The surface this nanobody covers lies on a DUF1330 domain-containing protein from Cytophagales, where an exposed β-strand runs beside a helical patch of charged and nonpolar side chains.

Target sequence: MPPTQVYYTLLVYIREGQESIYQDYENKVLPLLPKYKGKLELRLKNSITSPNHPDEIHVVSFPTIADFEAYRNDPKRLSLARLFEASVAKAVLIQGIKVDSESSG

Starting nanobody: QVQLQESGGGLVQAGGSLRLSCAASGSGFIILESGWYRQAPGKEREFVATINAFGGTRYADSVKGRFTISRDNAKNTVYLQMNSLKPEDTAVYYCAVFVEEQSGTIEWEWYWGQGTQVTVSS

This is the structural model for those sequences.
């Protein structure tokens, strides 16, 4: 079994005028990550508004896919789904592994 | 990709009824929430009703008791039964669905219909 964690990159396109609702959502769901051994690796906000680019990007990691799925099904997180649906026009979640320059090259 | 086909709009006298339908087609998606929104001339689009994947419903105060949202999961179709219609219900009604798609990634997106006109005359 490889020791490599799984990484999830979320690209979020926020509905016009709904930034504060989205931030409320994130501020409530991201603290749940440690319960499932998850870690917030990076949280970025686009400094230039463009309909063709995500408004926020964040990367989270988990030891296993099963840990991620447990996080997705957390009852508190599910109870907040309305905030996500109300604030998000589109989102894309990409599963990957970390590739270090030294280890890959 | 999801395509939405709305039907059921039209002209009706005050006190009358209409039933709107919205059929979702495509493959590789799960509908997490379905809803109806409306936009009257010169106004912002406003929420009317939603139904989530578990059957829970929510309604705008202005339509409670008069409108009923429902769905047929076998047909991927959501309905809005509009009773006791008033002139202030006149608007373009939009079907909207929030979907989760899995095709190597997990994607979430709101899809919107083209709208159907509802006109309630006094």
């Amino acid at each position: 079994m490889p020791p490599t964690q799984v990484y999830y990159t979320l690209l979020v396109y926020i509905r016009e005028g709904q930034e504060s609702i989205y931030q409320d959502y994130e501020n409530k769901v991201l603290p749940l990550l440690p319960k499932y051994k998850g870690k917030l690796e990076l949280r970025l906000k686009n400094s230039i508004t463009s309909p063709n680019h995500p408004d926020e990007i964040h990367v989270v990691s988990f030891p296993t896919i099963a840990d991620f799925e447990a996080y997705r099904n957390d009852p508190k997180r599910l109870s907040l789904a309305r905030l996500f649906e109300a604030s998000v026009a589109k989102a894309v979640l990409i599963q990957g592994i970390k590739v270090d320059s030294e280890s890959s090259g | 990709q999801v395509q939405l086909q709305e039907s059921g709009g039209g002209l009706v006298q005050a006190g009358g009824s209409l039933r709107l339908s919205c059929a979702a087609s495509g493959s590789g998606f799960i509908i997490l929430e379905s809803g109806w929104y409306r936009q009257a001339p010169g106004k912002e689009r406003e929420f009317v009703a939603t139904i989530n994947a578990f059957g829970g419903t929510r309604y705008a105060d202005s339509v409670k008791g008069r409108f009923t949202i429902s769905r047929d999961n076998a047909k991927n179709t959501v309905y809005l039964q509009m009773n006791s219609l008033k002139p202030e219900d006149t608007a373009v009604y939009y079907c909207a669905v929030f979907v989760e798609e899995q095709s190597g990634t997990i994607e979430w997106e709101w899809y919107w219909g083209q709208g159907t006109q509802v006109t309630v005359s006094s």

Numbering runs sequentially along each chain and follows no antibody scheme. All structures and effects described here come from computation, with no experimental measurement.

At the start, the binder's CDR3 pairs with the target strand through backbone hydrogen bonds, I106 to L93, W108 to A91 and W110 to A89. CDR1 lies near target E85 and CDR2 near target R82. Every swap is in the binder, and each candidate is built on and compared with the running best, initially the starting nanobody.

The first candidate combines F98V and T105D in CDR3. F98 rests against target F84 and E85, while T105 grazes target V92, L93 and I94. The pair is expected to hurt badly. The binder cannot be placed reliably, so its new contacts are unknown. Losing an aromatic ring or bringing a charge near nonpolar residues could each be responsible.

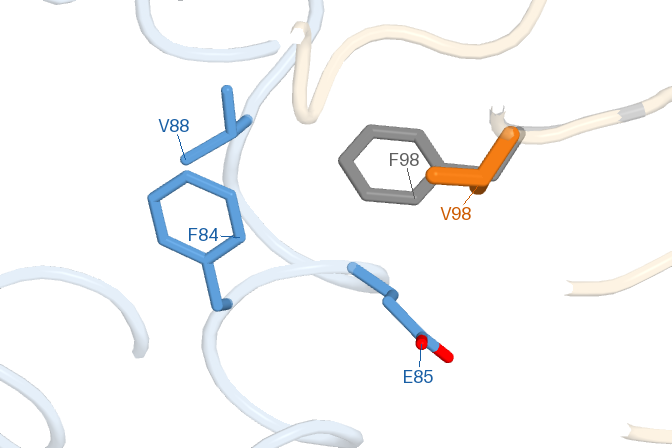
F98V is overlaid on the earlier pose near target F84, E85 and V88, with the old side chain gray, the new one orange and target residues blue. Only one of the repeated predictions is pictured each time, with dashes for its possible hydrogen bonds; the description keeps to bonds found in a majority of the models.

Next, F98L comes with E100R. F98 contacts target F84 and E85, and E100, also in CDR3, forms a salt bridge with target R72. The predicted effect is strongly negative, and no dependable pose emerges. Arginine would face a like charge in R72, though the loss of the ring may matter too.

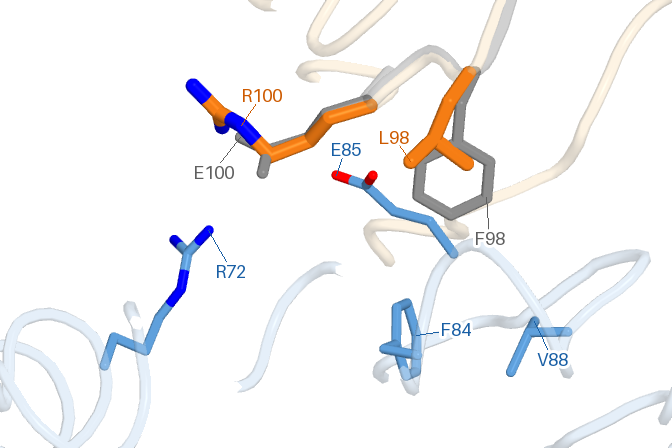
F98L and E100R are overlaid on the earlier pose beside target R72, F84, E85 and V88.

L32T and F98Y alter a CDR1 leucine that brushes target E85 and the ring lying against target F84 and E85. This candidate is predicted to bind far more weakly. Its position on the target is uncertain, so contacts cannot say whether the added hydroxyl at 98 or the smaller, polar residue at 32 is at fault.

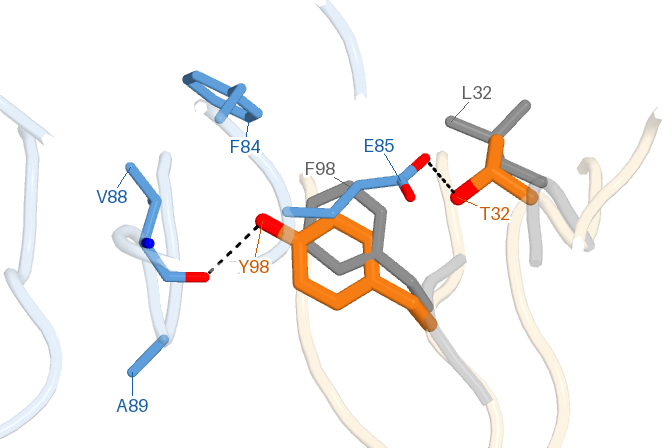
F98Y and L32T are shown with target F84, E85, V88 and A89.

W108Y is tried alone. The tryptophan lies against target F84, A91 and L93 while its backbone pairs with A91. The swap is predicted to be highly deleterious, leaving no trustworthy pose. Tyrosine offers a smaller ring tipped with a polar group, which probably suits this nonpolar patch less well than the broad indole.

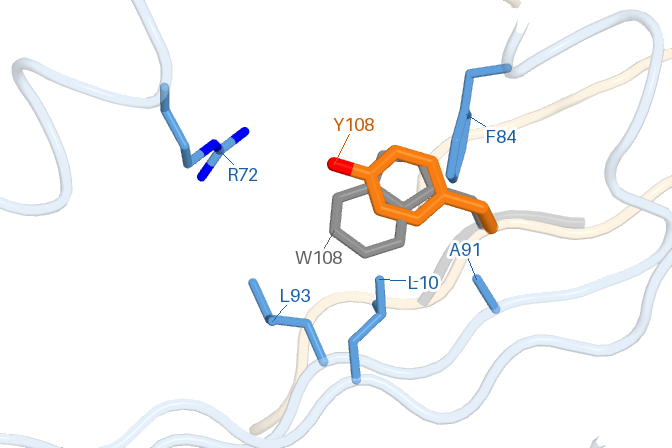
W108Y is shown among target L10, R72, F84, A91 and L93.

Another single swap, E100Y, replaces the glutamate that pairs with target R72. It is expected to hurt considerably, and the binder again has no well-defined placement. Tyrosine cannot form a salt bridge, which suggests that the negative charge here helps anchor the loop.

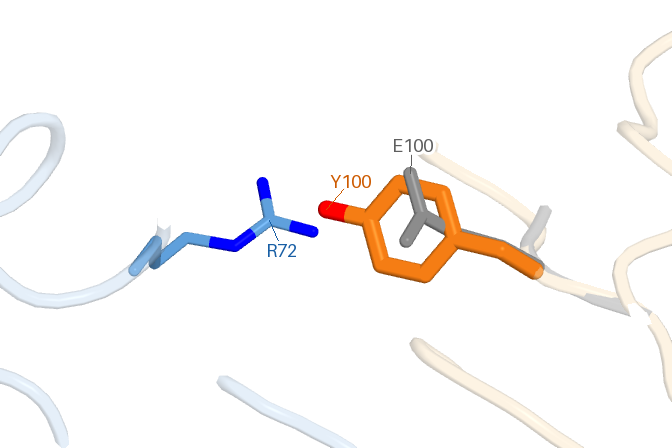
E100Y is overlaid on the earlier pose next to target R72.

S34G and E107I change a CDR1 serine with no consistent target contact and a CDR3 glutamate that leans on target V92. The candidate is predicted to bind more tightly and becomes the running best, carrying both swaps forward. I107 touches target K90 as well as V92, while G34 makes no lasting contact. Elsewhere, binder E33 no longer presses against target E85, nor binder R58 against target R82. A β-branched, nonpolar residue plausibly suits strand pairing and the neighbouring valine, but the glycine may contribute too.

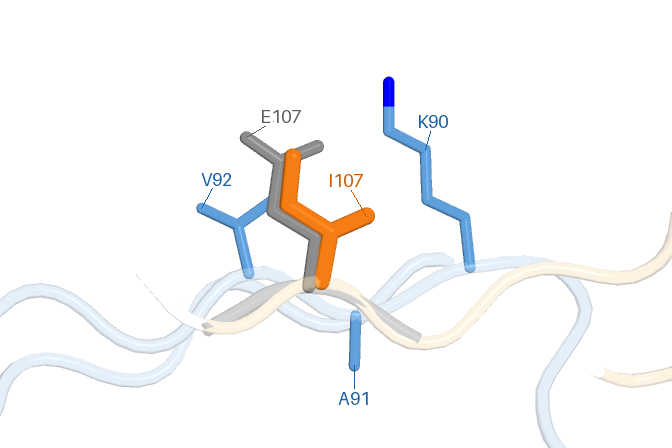
E107I is shown beside target K90, A91 and V92.

W108F and W110Q replace both tryptophans along the paired strand. W108 covers target F84, A91 and L93, and W110 hydrogen-bonds to the backbones of target E85 and A89. The predicted effect is negative. F108 keeps F84 and A91, including the backbone pairing, but loses L93. Q110 gives up the former bonds and makes one to target R15. That new bond apparently cannot repay the combined losses.

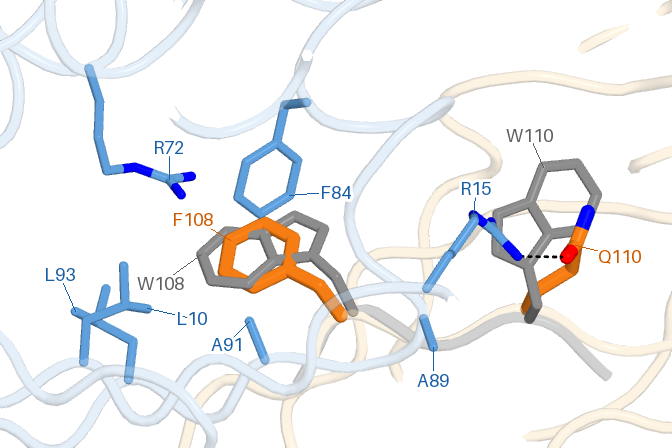
W108F and W110Q are shown with target L10, R15, R72, F84, A89, A91 and L93.

The following candidate puts in isoleucines with F98I and W110I. F98 sits against target F84 and E85, and W110 bonds to the target backbone at E85 and A89. Binding is predicted to be much weaker, with no reliable arrangement of the two chains. Isoleucine is nonpolar but has neither a flat ring nor a side-chain hydrogen-bond donor, and either absence might matter.

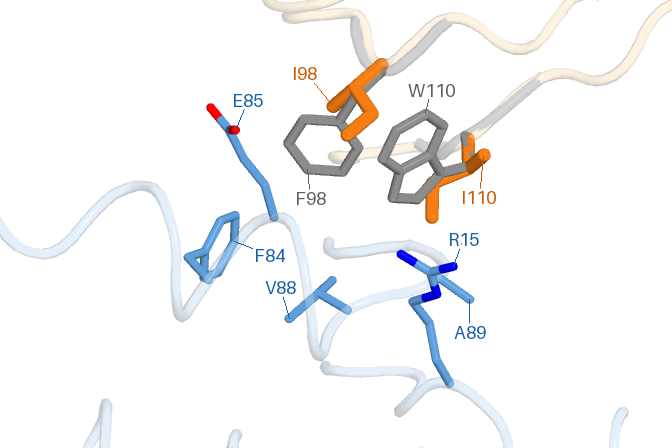
W110I and F98I are overlaid on the earlier pose near target R15, F84, E85, V88 and A89.

F98Y returns, now with I107L. The phenylalanine touches target F84 and E85, and the isoleucine touches target K90 and V92. Together the swaps are expected to hurt a great deal. Y98 keeps the same neighbours, whereas L107 holds K90 but loses V92. Leucine may fit the strand less well and the hydroxyl may be awkward to accommodate, but these modest contact changes do not fully explain so large a drop.

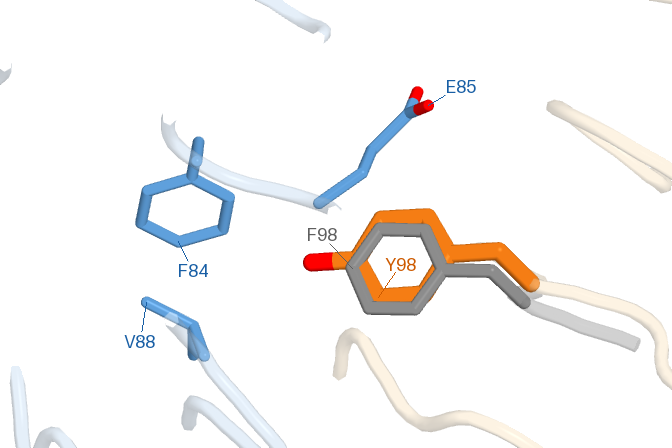
F98Y is shown against target F84, E85 and V88.

With L32Y and F98S, the leucine skimming target E85 grows and the ring against target F84 and E85 shrinks. The combination is predicted to be severely deleterious, and the pose is unresolved. Serine would probably leave a gap, which a ring added at 32 need not fill.

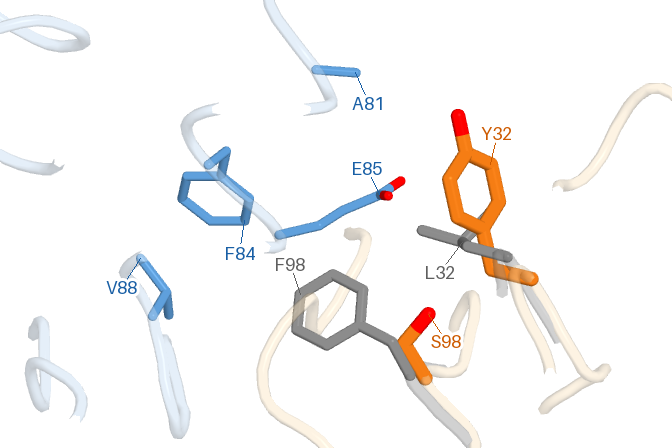
F98S and L32Y are overlaid on the earlier pose near target A81, F84, E85 and V88.

S103G and T105A trim side chains in CDR3. S103 has no persistent target contact, and T105, in the running best, hydrogen-bonds to the backbone of target L93. The pair is expected to help, and both swaps join the running best. G103 still has no regular partner, while A105 lacks the hydrogen bond and only grazes target V92, L93 and I94. The contacts do not explain the gain, though smaller residues might let the loop turn more comfortably.

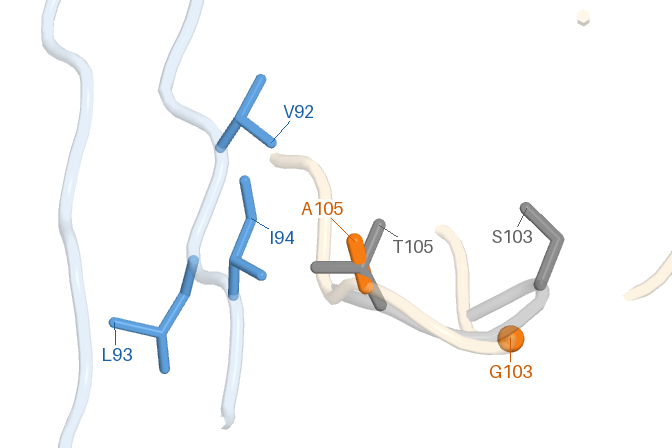
T105A and S103G are shown with target V92, L93 and I94.

Then come N52S and I106D. N52, in CDR2, makes slight contact with target R82, while I106 both rests on target L93 and pairs with its backbone. This candidate is predicted to bind far more weakly. S52 has no stable contact. D106 keeps the backbone bond and forms a salt bridge with target R72, but it loses the side-chain contact with L93, and the bridge from binder E100 disappears. The likely lesson is that the new bridge merely replaces an existing one, at the price of nonpolar contact.

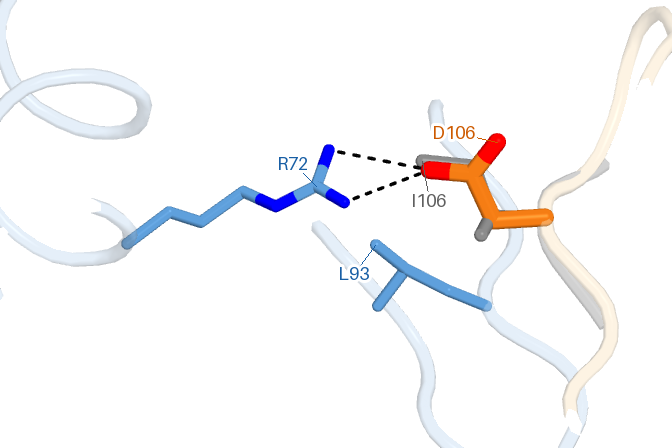
I106D is shown with target R72 and L93.

L32F and F98L exchange residue types between the position at the fringe of target E85 and the one against target F84 and E85. The predicted effect is sharply negative, and the binder finds no convincing placement. A ring at 32 seems to be no substitute for one at 98, although it could also be harmful in itself.

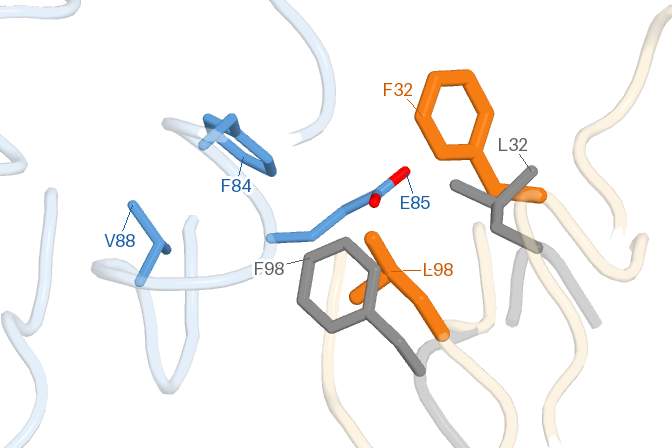
F98L and L32F are shown near target F84, E85 and V88.

E33D is paired with I106M. E33, in CDR1, sits close to the like charge of target E85, and I106 has side-chain and backbone contact with target L93. The swaps are expected to hurt. D33 now touches E85 and is still negative, while M106 keeps its L93 contacts and also reaches target R72. Closer contact between acids, or a more flexible residue in the strand, may outweigh that extra reach.

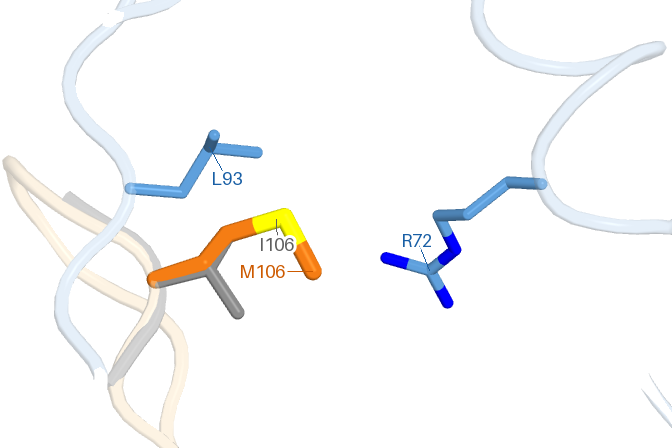
I106M is shown beside target R72 and L93.

W108Y and W110Y put tyrosines in place of the tryptophans. W108 spans target F84, A91 and L93, and W110 bonds to the backbones of target E85, V88 and A89. Much weaker binding is predicted. Y108 gains a hydrogen bond to target R72 but loses L93, and Y110 loses the bond to V88. Backbone pairing with A91 and A89 survives, which suggests that the side chains supply something pairing alone cannot.

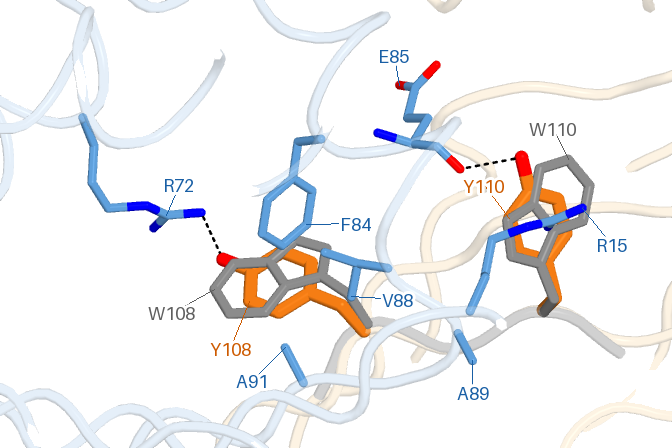
W108Y and W110Y are shown with target R15, R72, F84, E85, V88, A89 and A91.

E33R, made alone, reverses the charge of the glutamate near target E85. The swap is predicted to be beneficial and is kept. R33 lies against E85 and forms a salt bridge with it, so the gain most likely comes from turning repulsion into attraction. This also fits the result with aspartate, which left the like charges together.

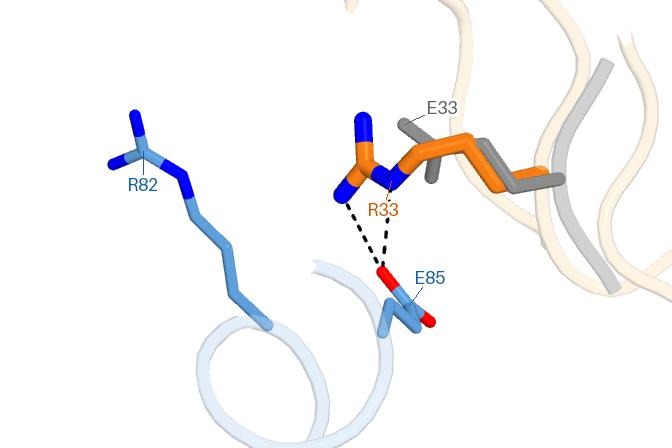
E33R is shown with target R82 and E85.

The best design overall carries E33R, S34G, S103G, T105A and E107I. It is predicted to bind far more tightly than the starting nanobody, and its interface is modelled with confidence.

Final sequence: QVQLQESGGGLVQAGGSLRLSCAASGSGFIILRGGWYRQAPGKEREFVATINAFGGTRYADSVKGRFTISRDNAKNTVYLQMNSLKPEDTAVYYCAVFVEEQGGAIIWEWYWGQGTQVTVSS

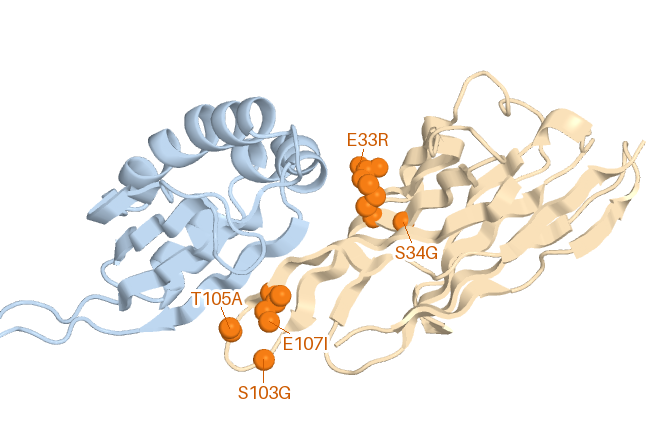
The whole final complex is shown with the target pale blue, the binder pale orange and the side chains that differ from the start as orange spheres.

For this target, the predictions favor a CDR3 that pairs its backbone with target A89, A91 and L93 and backs that pairing with large nonpolar side chains. They favor isoleucine at binder 106 against target L93, isoleucine at 107 against K90 and V92, tryptophan at 108 over F84, A91 and L93, and tryptophan at 110 by R15, E85 and V88. Phenylalanine is preferred at binder 98, since every candidate replacing it fares much worse, though each also carries another swap. Small residues at binder 34, 103 and 105 accompany predicted gains, with their individual roles unresolved.

Around this core, the predictions favor complementary charges, with an acid at binder 100 for target R72 and arginine at binder 33 for target E85. They argue against placing like charges together, shrinking the aromatic side chains, and trading nonpolar contact with target L93 for a new polar bond.